The target is a DUF2384 domain-containing protein from Xanthomonadaceae: MSSQFSENNPRLAGPALKAFSEIAQAWSLTTSEQLSILGLAAGGGDVCLDAVAMGERSTQAIQRISYVIGIYRALHTIFPNRLQANAWVRQVNSGALFKGETALAVMCSGGTDGLSSVRQYLEAGGMIDV

The starting binder is an antibody Fv: VH: QVQLQESGPGLVKPSETLSLTCTVSGFSSLLDEWHWVRQAPGKGLEWLGVIDFDGDTFYNTPFTSRLTISVDTSKNQFSLKLSSVTAADTAVYYCARDNLPGFDHWGQGTLVTVSS VL: EIVLTQSPDFQSVTPKEKVTITCRASQSVDNALHWYQQKPDQSPKLLIKHASESVSGIPSRFSGSGSGTDFTLTINSLEAEDAATYYCQQSYSRPFTFGQGTKLEIK

Predicted structure:
């Protein structure tokens, strides 16, 4: 429905970066993990998050942040306990997508496709009978 | 620092539509959710509904046929429209932010009186 | 819909006393229960989140406890400025709901 996460909406860069910072704190992400998730670790240089705000890499990073927000919201729907929801990304999973790795590993190494897959897994898993 | 301020007419005639705007100043997050809460004179707090930056909404059950909440990200505003009002809709209306469970920022509130 | 019932509705208290307000949920809300203070003619103010988590800028005399269905707000050594109405609120499921309120007055 909404296209607020459109690649060409620069008004979202500031709010998106703030949301990512809040999630990174909640998941205790290292700087390396944050850059990997945003696709900013390529090339081996230190690229600060300010480059996203300045628009140079904002289109891809904002799209990736959109998937991260979706993952975060899905987790807090599935796990009403805040600590359990925030711990999930580091839990080892044996399911087909994860094959004994963590969701965080898939998110760091899989690019946009990895992020999308984790989100879809959680949205399907939100249908689990209790 | 986030600040919220409600605006709109303080007097509305019965059967008409109550329309309010909440203006958000300061830096916001895409995780923020924006709520409307009201309080009739001498009564408790009543949750009306919520909207996020994607425009996704949820309305409290009694209001699903009369309430519309919308967001305008270009103006940093979200709004409330409540149709077919009666005297029972007289209340102070608050907008509030939630990005950690719990409403940590509230507007000042605006009294809306429904009267002929 | 989750109903929150507070007790008492009203309490008159001498300064320096300990005050306990309870909130009972009609079904489990885990720790998704929050407390607010509202002084006359003012907006509500968040006091406690997630049942027992402190909020920056709130005096340490305010504390919360409980989980599931039974929750308590405690004010240790009440001060005159604490005269207000107190509300609990759940965020476990939508629609969000508030308790009916507890009014505290100072003798």
């Amino acid at each position: 429905m909404s296209s607020q996460f459109s690649e060409n909406n620069p008004r979202l860069a500031g709010p998106a970066l703030k949301a990512f910072s809040e999630i990174a704190q909640a998941w205790s992400l290292t700087t390396s993990e944050q850059l990997s998730i945003l696709g900013l670790a390529a090339g081996g240089g230190d690229v600060c998050l300010d480059a996203v705000a300045m628009g140079e890499r904002s289109t891809q990073a904002i799209q990736r942040i959109s998937y991260v927000i979706g993952i975060y919201r899905a987790l807090h729907t599935i796990f009403p306990n805040r600590l359990q929801a925030n711990a999930w990304v580091r839990q080892v999973n044996s399911g087909a997508l994860f094959k004994g790795e963590t969701a965080l590993a898939v998110m760091c190494s899989g690019g946009t496709d990895g992020l999308s897959s984790v989100r879809q897994y959680l949205e399907a898993g939100g249908m689990i009978d209790v | 620092q986030v600040q919220l301020q409600e605006s709109g007419p303080g007097l509305v005639k019965p059967s008409e539509t109550l329309s309010l705007t909440c203006t958000v100043s300061g830096f916001s997050s895409l995780l923020d959710e924006w709520h409307w809460v009201r309080q009739a004179p001498g009564k408790g707090l009543e949750w009306l509904g919520v909207i996020d930056f994607d425009g996704d909404t949820f309305y409290n059950t009694p209001f699903t046929s009369r309430l519309t909440i919308s967001v305008d990200t270009s103006k940093n505003q979200f709004s409330l429209k409540l149709s077919s009002v009666t005297a029972a809709d007289t209340a102070v209306y608050y907008c509030a932010r939630d990005n950690l469970p719990g409403f940590d920022h509230w507007g000042q509130g605006t009294l809306v009186t429904v009267s002929s | 819909e989750i109903v929150l019932t507070q007790s008492p509705d009203f309490q008159s208290v001498t300064p320096k006393e300990k005050v306990t307000i309870t909130c009972r949920a009609s079904q489990s809300v885990d720790n998704a229960l929050h407390w607010y203070q509202q002084k006359p003619d003012q907006s509500p103010k968040l006091l406690i989140k997630h049942a027992s988590e402190s909020v920056s800028g709130i005096p340490s005399r305010f504390s919360g406890s409980g989980s599931g269905t039974d929750f308590t707000l405690t004010i240790n050594s009440l001060e005159a400025e604490d005269a207000a109405t107190y509300y609990c609120q759940q965020s476990y499921s939508r629609p969000f709901t508030f308790g009916q309120g507890t009014k505290l007055e100072i003798k």

The site is mostly helical, with Pro15, Lys18, Ala19, Glu22 and Ile23 lying near Ile69, Tyr72, Arg73 and His76. Phe5, Pro80, Asn81 and Arg82 extend it. Binder residues are marked HC or LC for heavy or light chain, unmarked residues belong to the target, and numbering is sequential along each chain. All structures and binding outcomes here are computed, and none is measured.

The first design changes HC serine 29 to aspartate, HC aspartate 52 to leucine and LC aspartate 30 to glycine. HC Ser29 rests on Lys18 and hydrogen-bonds to Glu22, HC Asp52 forms a salt bridge with Arg73, and LC Asp30 grazes Asn81. For predicted binding, the combination is strongly detrimental. No reliable complex emerges, though a new carboxylate near Glu22 and a lost partner for Arg73 are plausible causes.

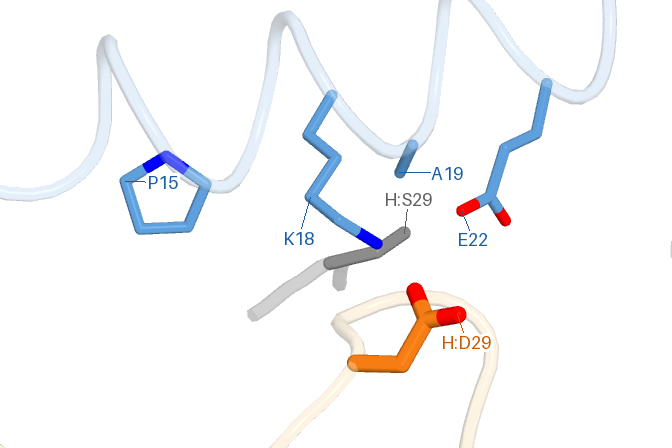
HC serine 29 to aspartate, with the old side chain gray, the new one orange, and target Pro15, Lys18, Ala19 and Glu22 blue. Here and below, any dashes link polar atoms that lie close in one sampled model; the text goes by what most predictions agree on, which may be fewer bonds.

The second design combines HC serine 29 to aspartate with HC asparagine 99 to glycine and LC aspartate 30 to serine. The latter two original residues only brush Glu22 and Asn81, respectively. With these edits, the binder is expected to bind far less tightly. Its placement is uncertain, and the recurring aspartate is a suspect, although neither design isolates it.

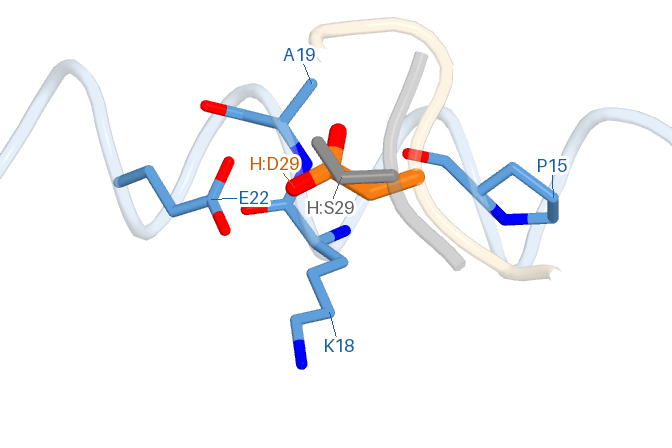
HC serine 29 to aspartate, laid onto the earlier pose near Lys18 and Glu22.

HC aspartate 32 to proline replaces a CDR-H1 residue in faint contact with Arg73. Against the working design, still the starting sequence, this variant roughly ties on predicted affinity and is set aside. Proline is equally peripheral, and although HC Ser29 gains contact with Ala19 and the HC Leu31 backbone bonds to Arg73, no clear advantage follows.

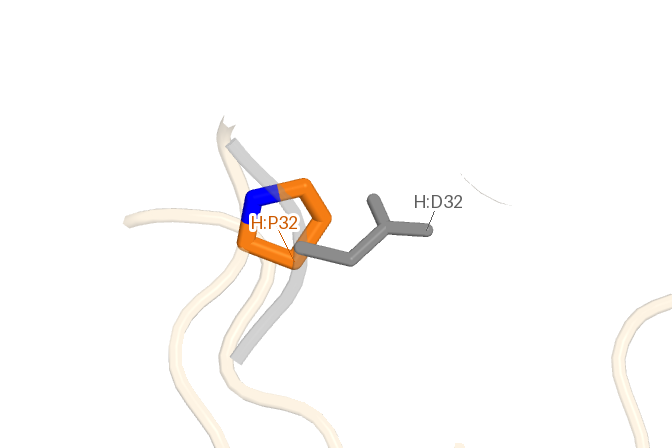
HC aspartate 32 to proline, with no target residue near enough to draw.

HC phenylalanine 27 to tyrosine adds a hydroxyl to a ring lying against Gly14 and Lys18. Predicted binding after this edit: reduced. The variant has no dependable pose, so contacts cannot explain the loss.

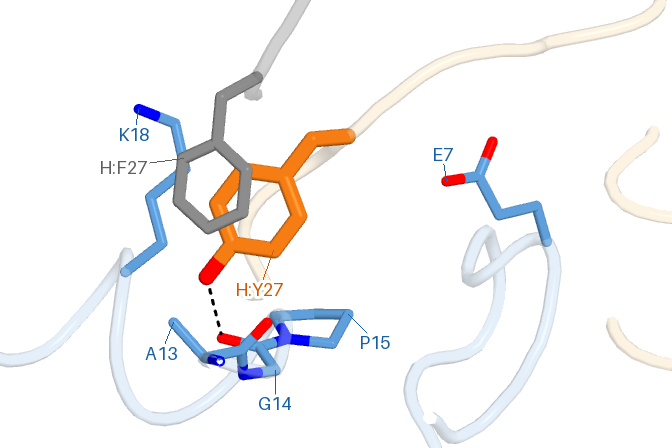
HC phenylalanine 27 to tyrosine beside Gly14, Pro15 and Lys18.

Here HC phenylalanine 27 to tyrosine is examined together with HC serine 28 to leucine and HC proline 101 to aspartate. HC Ser28 skims Pro15 and Lys18, while HC Pro101, in CDR-H3, has no steady contact. Modelled binding is enhanced, and this becomes the working design. HC Asp101 forms a salt bridge with Arg82, HC Tyr27 stays on Lys18, and HC Leu28 remains marginal. HC Leu100 gains His76, while CDR-H2 loses some contact with Gln4 and Phe5. The new charge pair is a plausible source of the gain, but it is not tested alone.

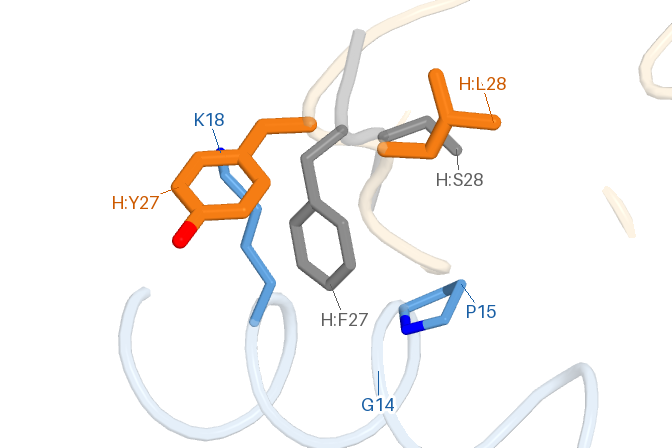
HC phenylalanine 27 to tyrosine and HC serine 28 to leucine beside Gly14, Pro15 and Lys18.

The next design changes HC tyrosine 27 to glutamine, HC leucine 31 to aspartate and LC aspartate 30 to serine. The tyrosine contacts Lys18, the leucine nestles among Ala19, Ile23, Ile69 and Tyr72, and LC Asp30 now meets Asn81. For computed binding, these edits are highly detrimental. No convincing pose remains, possibly because burying a carboxylate in the leucine's nonpolar pocket is costly.

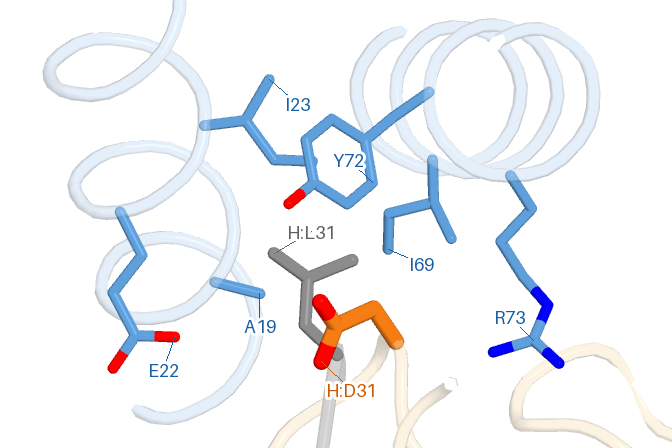
HC leucine 31 to aspartate among Ala19, Ile23, Ile69 and Tyr72.

HC leucine 31 to tyrosine probes the same pocket, accompanied by HC leucine 28 to methionine, HC asparagine 99 to histidine and LC aspartate 30 to leucine. HC Leu28 grazes Pro15 and Lys18, HC Asn99 hydrogen-bonds to Glu22, and LC Asp30 touches Asn81. The binder is expected to bind much less tightly and cannot be placed reliably. Tyrosine may be too bulky for the pocket, though the other edits could contribute.

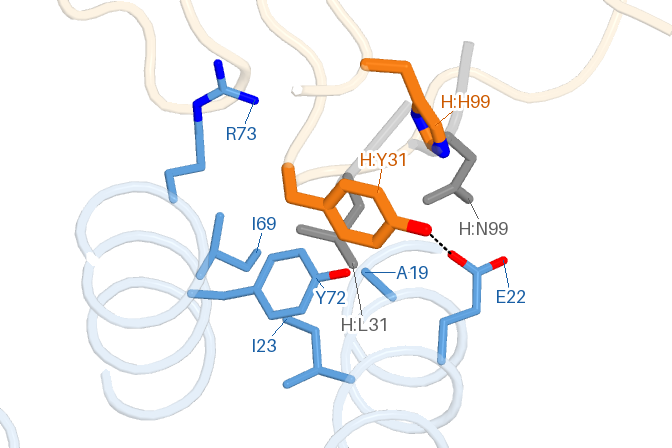
HC leucine 31 to tyrosine and HC asparagine 99 to histidine near Glu22, Ile23, Ile69 and Tyr72.

Another design changes HC aspartate 32 to proline, HC aspartate 54 to glutamine, HC phenylalanine 58 to glutamine and HC leucine 100 to isoleucine. HC Asp32 brushes Arg73, HC Asp54 pairs with its charge, HC Phe58 has no stable contact, and HC Leu100 lies on Tyr72 and His76. Against the working design, this variant wins on predicted affinity, and all four edits are kept. HC Ile100 adds contact with Arg73 and HC Gln54 hydrogen-bonds to Ser66, while the other two positions stay peripheral. HC Phe53 reaches Ile69 and HC Leu31 reaches Glu22, although HC Asn99 loses its hydrogen bond. Fuller packing against the helices may explain the gain, which cannot be assigned to one edit.

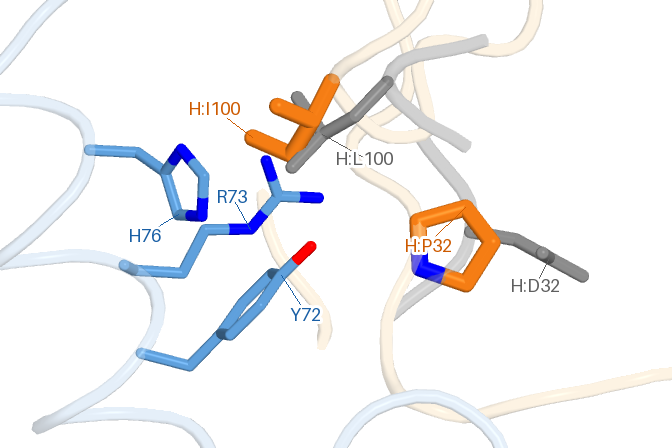
HC leucine 100 to isoleucine and HC aspartate 32 to proline, with Tyr72, Arg73 and His76.

HC serine 29 to aspartate now comes alone. The serine touches Lys18 and hydrogen-bonds to Glu22 and the Ala19 backbone. Modelled binding after the edit: reduced. Aspartate gains a salt bridge with Lys18 but forfeits both hydrogen bonds, and the backbone bond between HC Leu30 and Pro15 disappears. The charge pair and new contacts elsewhere apparently fail to replace the fit of a small hydroxyl.

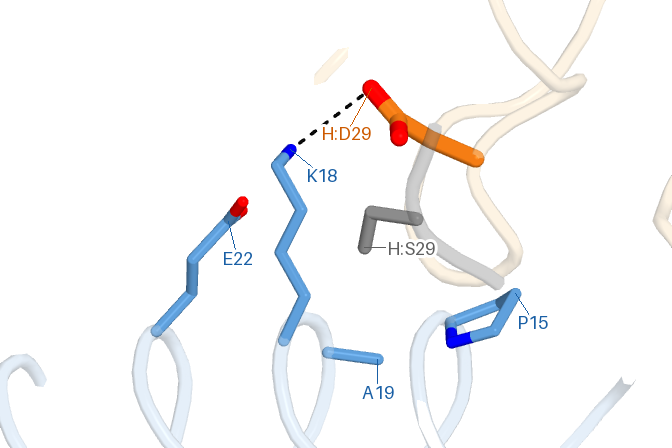
HC serine 29 to aspartate among Pro15, Lys18, Ala19 and Glu22.

HC glycine 102 to proline is examined at a CDR-H3 position with no steady target contact. Predicted binding is enhanced by it, and the edit joins the working design. Proline makes no lasting contact either, yet HC Tyr27 now touches and hydrogen-bonds to Glu22, and HC Leu28 settles on Pro15. The effect seems indirect, perhaps because proline restricts a flexible loop to a shape suited to binding.

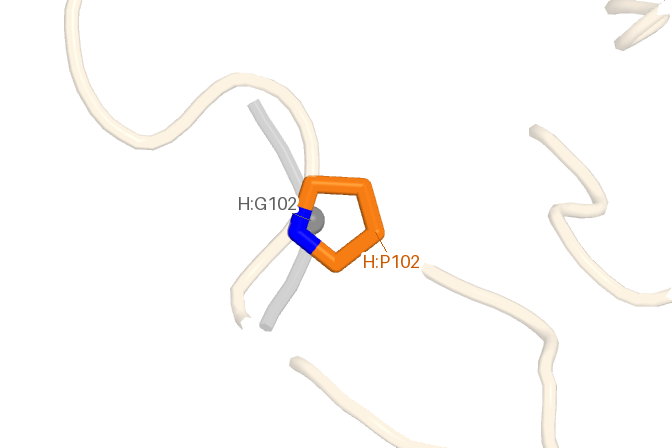
HC glycine 102 to proline, with the old binder laid onto the new pose and no target residue near enough to draw.

HC serine 29 to arginine puts a long cation in place of the hydroxyl bonded to Ala19 and Glu22. For predicted binding, the edit is severely detrimental, and no trustworthy pose is found. Since either charge fares poorly here, small size and hydrogen-bond geometry probably matter more than pairing with Lys18 or Glu22.

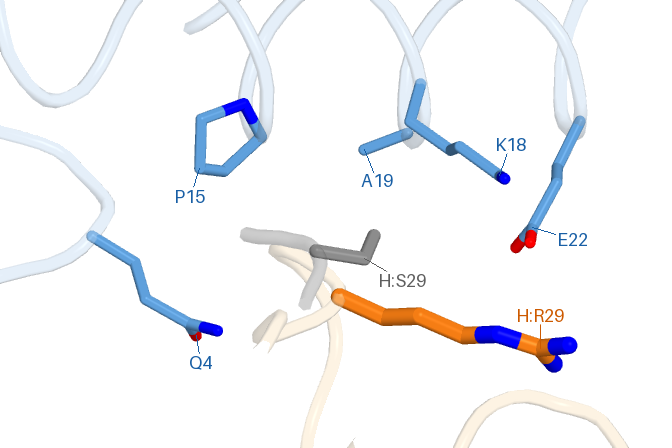
HC serine 29 to arginine near Lys18, Ala19 and Glu22.

The following design changes HC glutamate 33 to arginine, HC glutamine 54 to aspartate and HC isoleucine 100 to aspartate. The glutamate forms a salt bridge with Arg73, the glutamine now skims Phe5 and Ser66, and the isoleucine covers Tyr72 and His76. With these edits, the binder is expected to bind far less tightly. HC Arg33 still touches Arg73, but the bridge is gone, as is the one from HC Asp98. HC Asp54 meets Ser2, and HC Asp100 trades packing for a hydrogen bond to Tyr72. Charge repulsion and lost nonpolar contact are both likely costs.

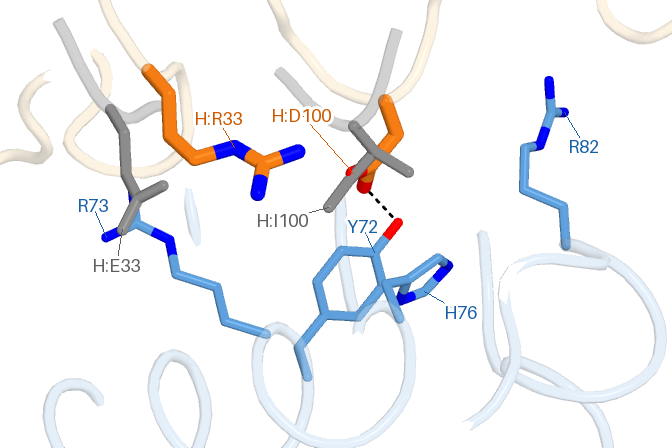
HC isoleucine 100 to aspartate and HC glutamate 33 to arginine near Tyr72, Arg73 and His76.

HC phenylalanine 53 to serine comes with HC isoleucine 100 to tyrosine, HC aspartate 101 to tyrosine and LC asparagine 31 to valine. The phenylalanine lies against Phe5, Ser66 and Ile69, and the isoleucine against Tyr72 and His76; the aspartate pairs with Arg82, and the asparagine grazes Pro80 and Asn81. Against the working design, this variant loses heavily on computed affinity. HC Ser53 and LC Val31 scarcely reach the target, HC Tyr100 keeps only Tyr72, and HC Tyr101 has no steady partner. Arg73 switches from HC Asp98 to HC Asp52. Thinner packing and the missing Arg82 bridge probably share responsibility.

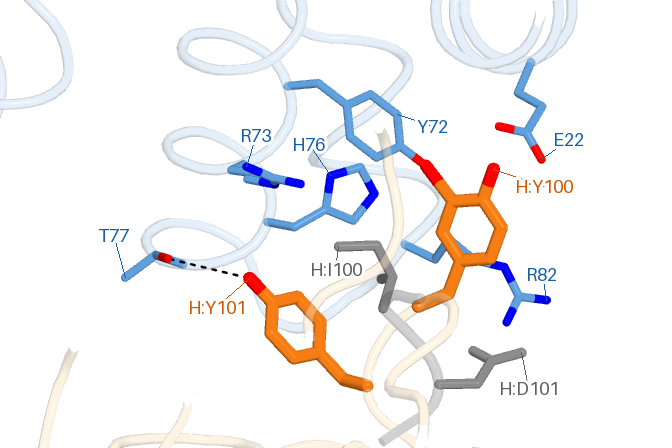
HC isoleucine 100 to tyrosine and HC aspartate 101 to tyrosine near Tyr72, His76 and Arg82.

A further design changes HC tyrosine 27 to phenylalanine, HC leucine 28 to phenylalanine, HC leucine 30 to proline and HC aspartate 101 to serine. HC Leu30 contacts Phe5, Pro15 and Ala16 and bonds backbone to backbone with Pro15, while the others engage Lys18, Glu22, Pro15 and Arg82. Predicted binding after these edits: greatly reduced. The pose is unresolved, but removing a backbone amide hydrogen, a hydroxyl and a carboxylate could break several polar links at once.

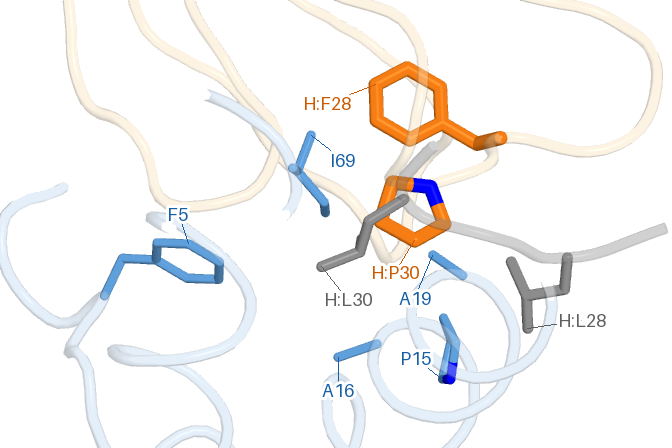
HC leucine 30 to proline and HC leucine 28 to phenylalanine near Phe5, Pro15 and Ala16.

Here HC tyrosine 27 to arginine, HC leucine 30 to isoleucine, HC glutamate 33 to glutamine and HC aspartate 98 to tryptophan are examined. The tyrosine holds Lys18 and Glu22, the leucine sits on Phe5, Pro15 and Ala16, and both acids pair with Arg73. Modelled binding is sharply diminished, with no reliable complex. Depriving Arg73 of its acidic partners may contribute, as may altered CDR-H1 packing.

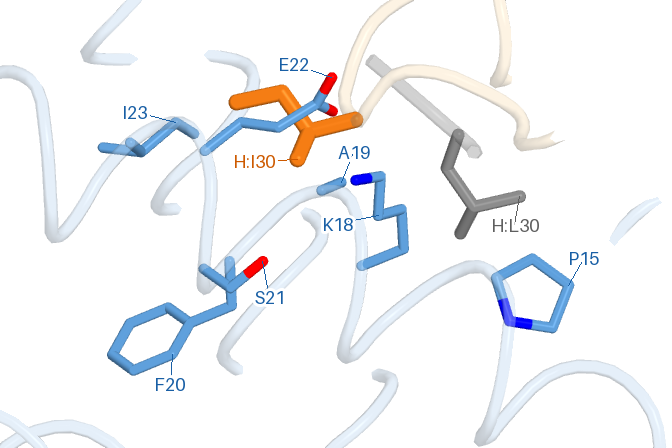
HC leucine 30 to isoleucine, laid onto the earlier pose near Pro15, Lys18 and Ala19.

The best design overall is the working design completed by HC glycine 102 to proline: VH: QVQLQESGPGLVKPSETLSLTCTVSGYLSLLPEWHWVRQAPGKGLEWLGVIDFQGDTQYNTPFTSRLTISVDTSKNQFSLKLSSVTAADTAVYYCARDNIDPFDHWGQGTLVTVSS VL: EIVLTQSPDFQSVTPKEKVTITCRASQSVDNALHWYQQKPDQSPKLLIKHASESVSGIPSRFSGSGSGTDFTLTINSLEAEDAATYYCQQSYSRPFTFGQGTKLEIK

It differs from the start at HC Tyr27, HC Leu28, HC Pro32, HC Gln54, HC Gln58, HC Ile100, HC Asp101 and HC Pro102. Its interface is modelled with confidence, and its predicted binding is far better than that of the starting Fv.

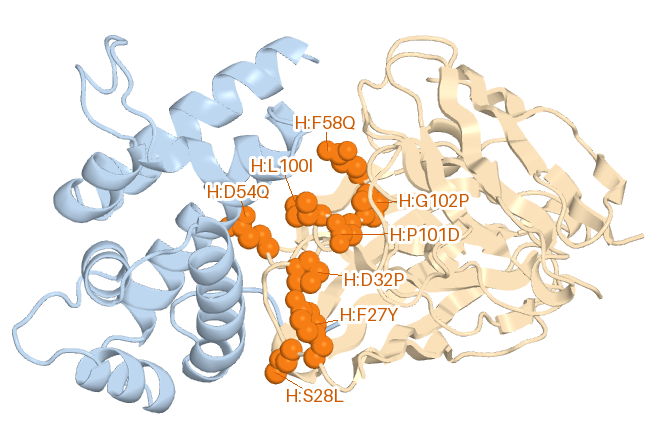
The final complex, with the target pale blue, the binder pale orange and the changed side chains as orange spheres.

The predictions favor a binder anchored by CDR-H1, with a small hydroxyl at HC 29 for Ala19 and Glu22, leucine at HC 30 against Pro15, and leucine at HC 31 in the pocket by Ile23, Ile69 and Tyr72. Around this core, they favor an aromatic ring at HC 53, an aliphatic side chain at HC 100, acids at HC 33 and HC 98 for Arg73, an acid at HC 101 joining LC Glu53 at Arg82, and proline at HC 102. HC 27 appears to suit a ring against Lys18, although the value of tyrosine depends on context. They disfavor either charge at HC 29 and, less certainly because the edits come in groups, charge or bulk at HC 31, proline at HC 30, aspartate or tyrosine at HC 100, and a positive charge facing Arg73.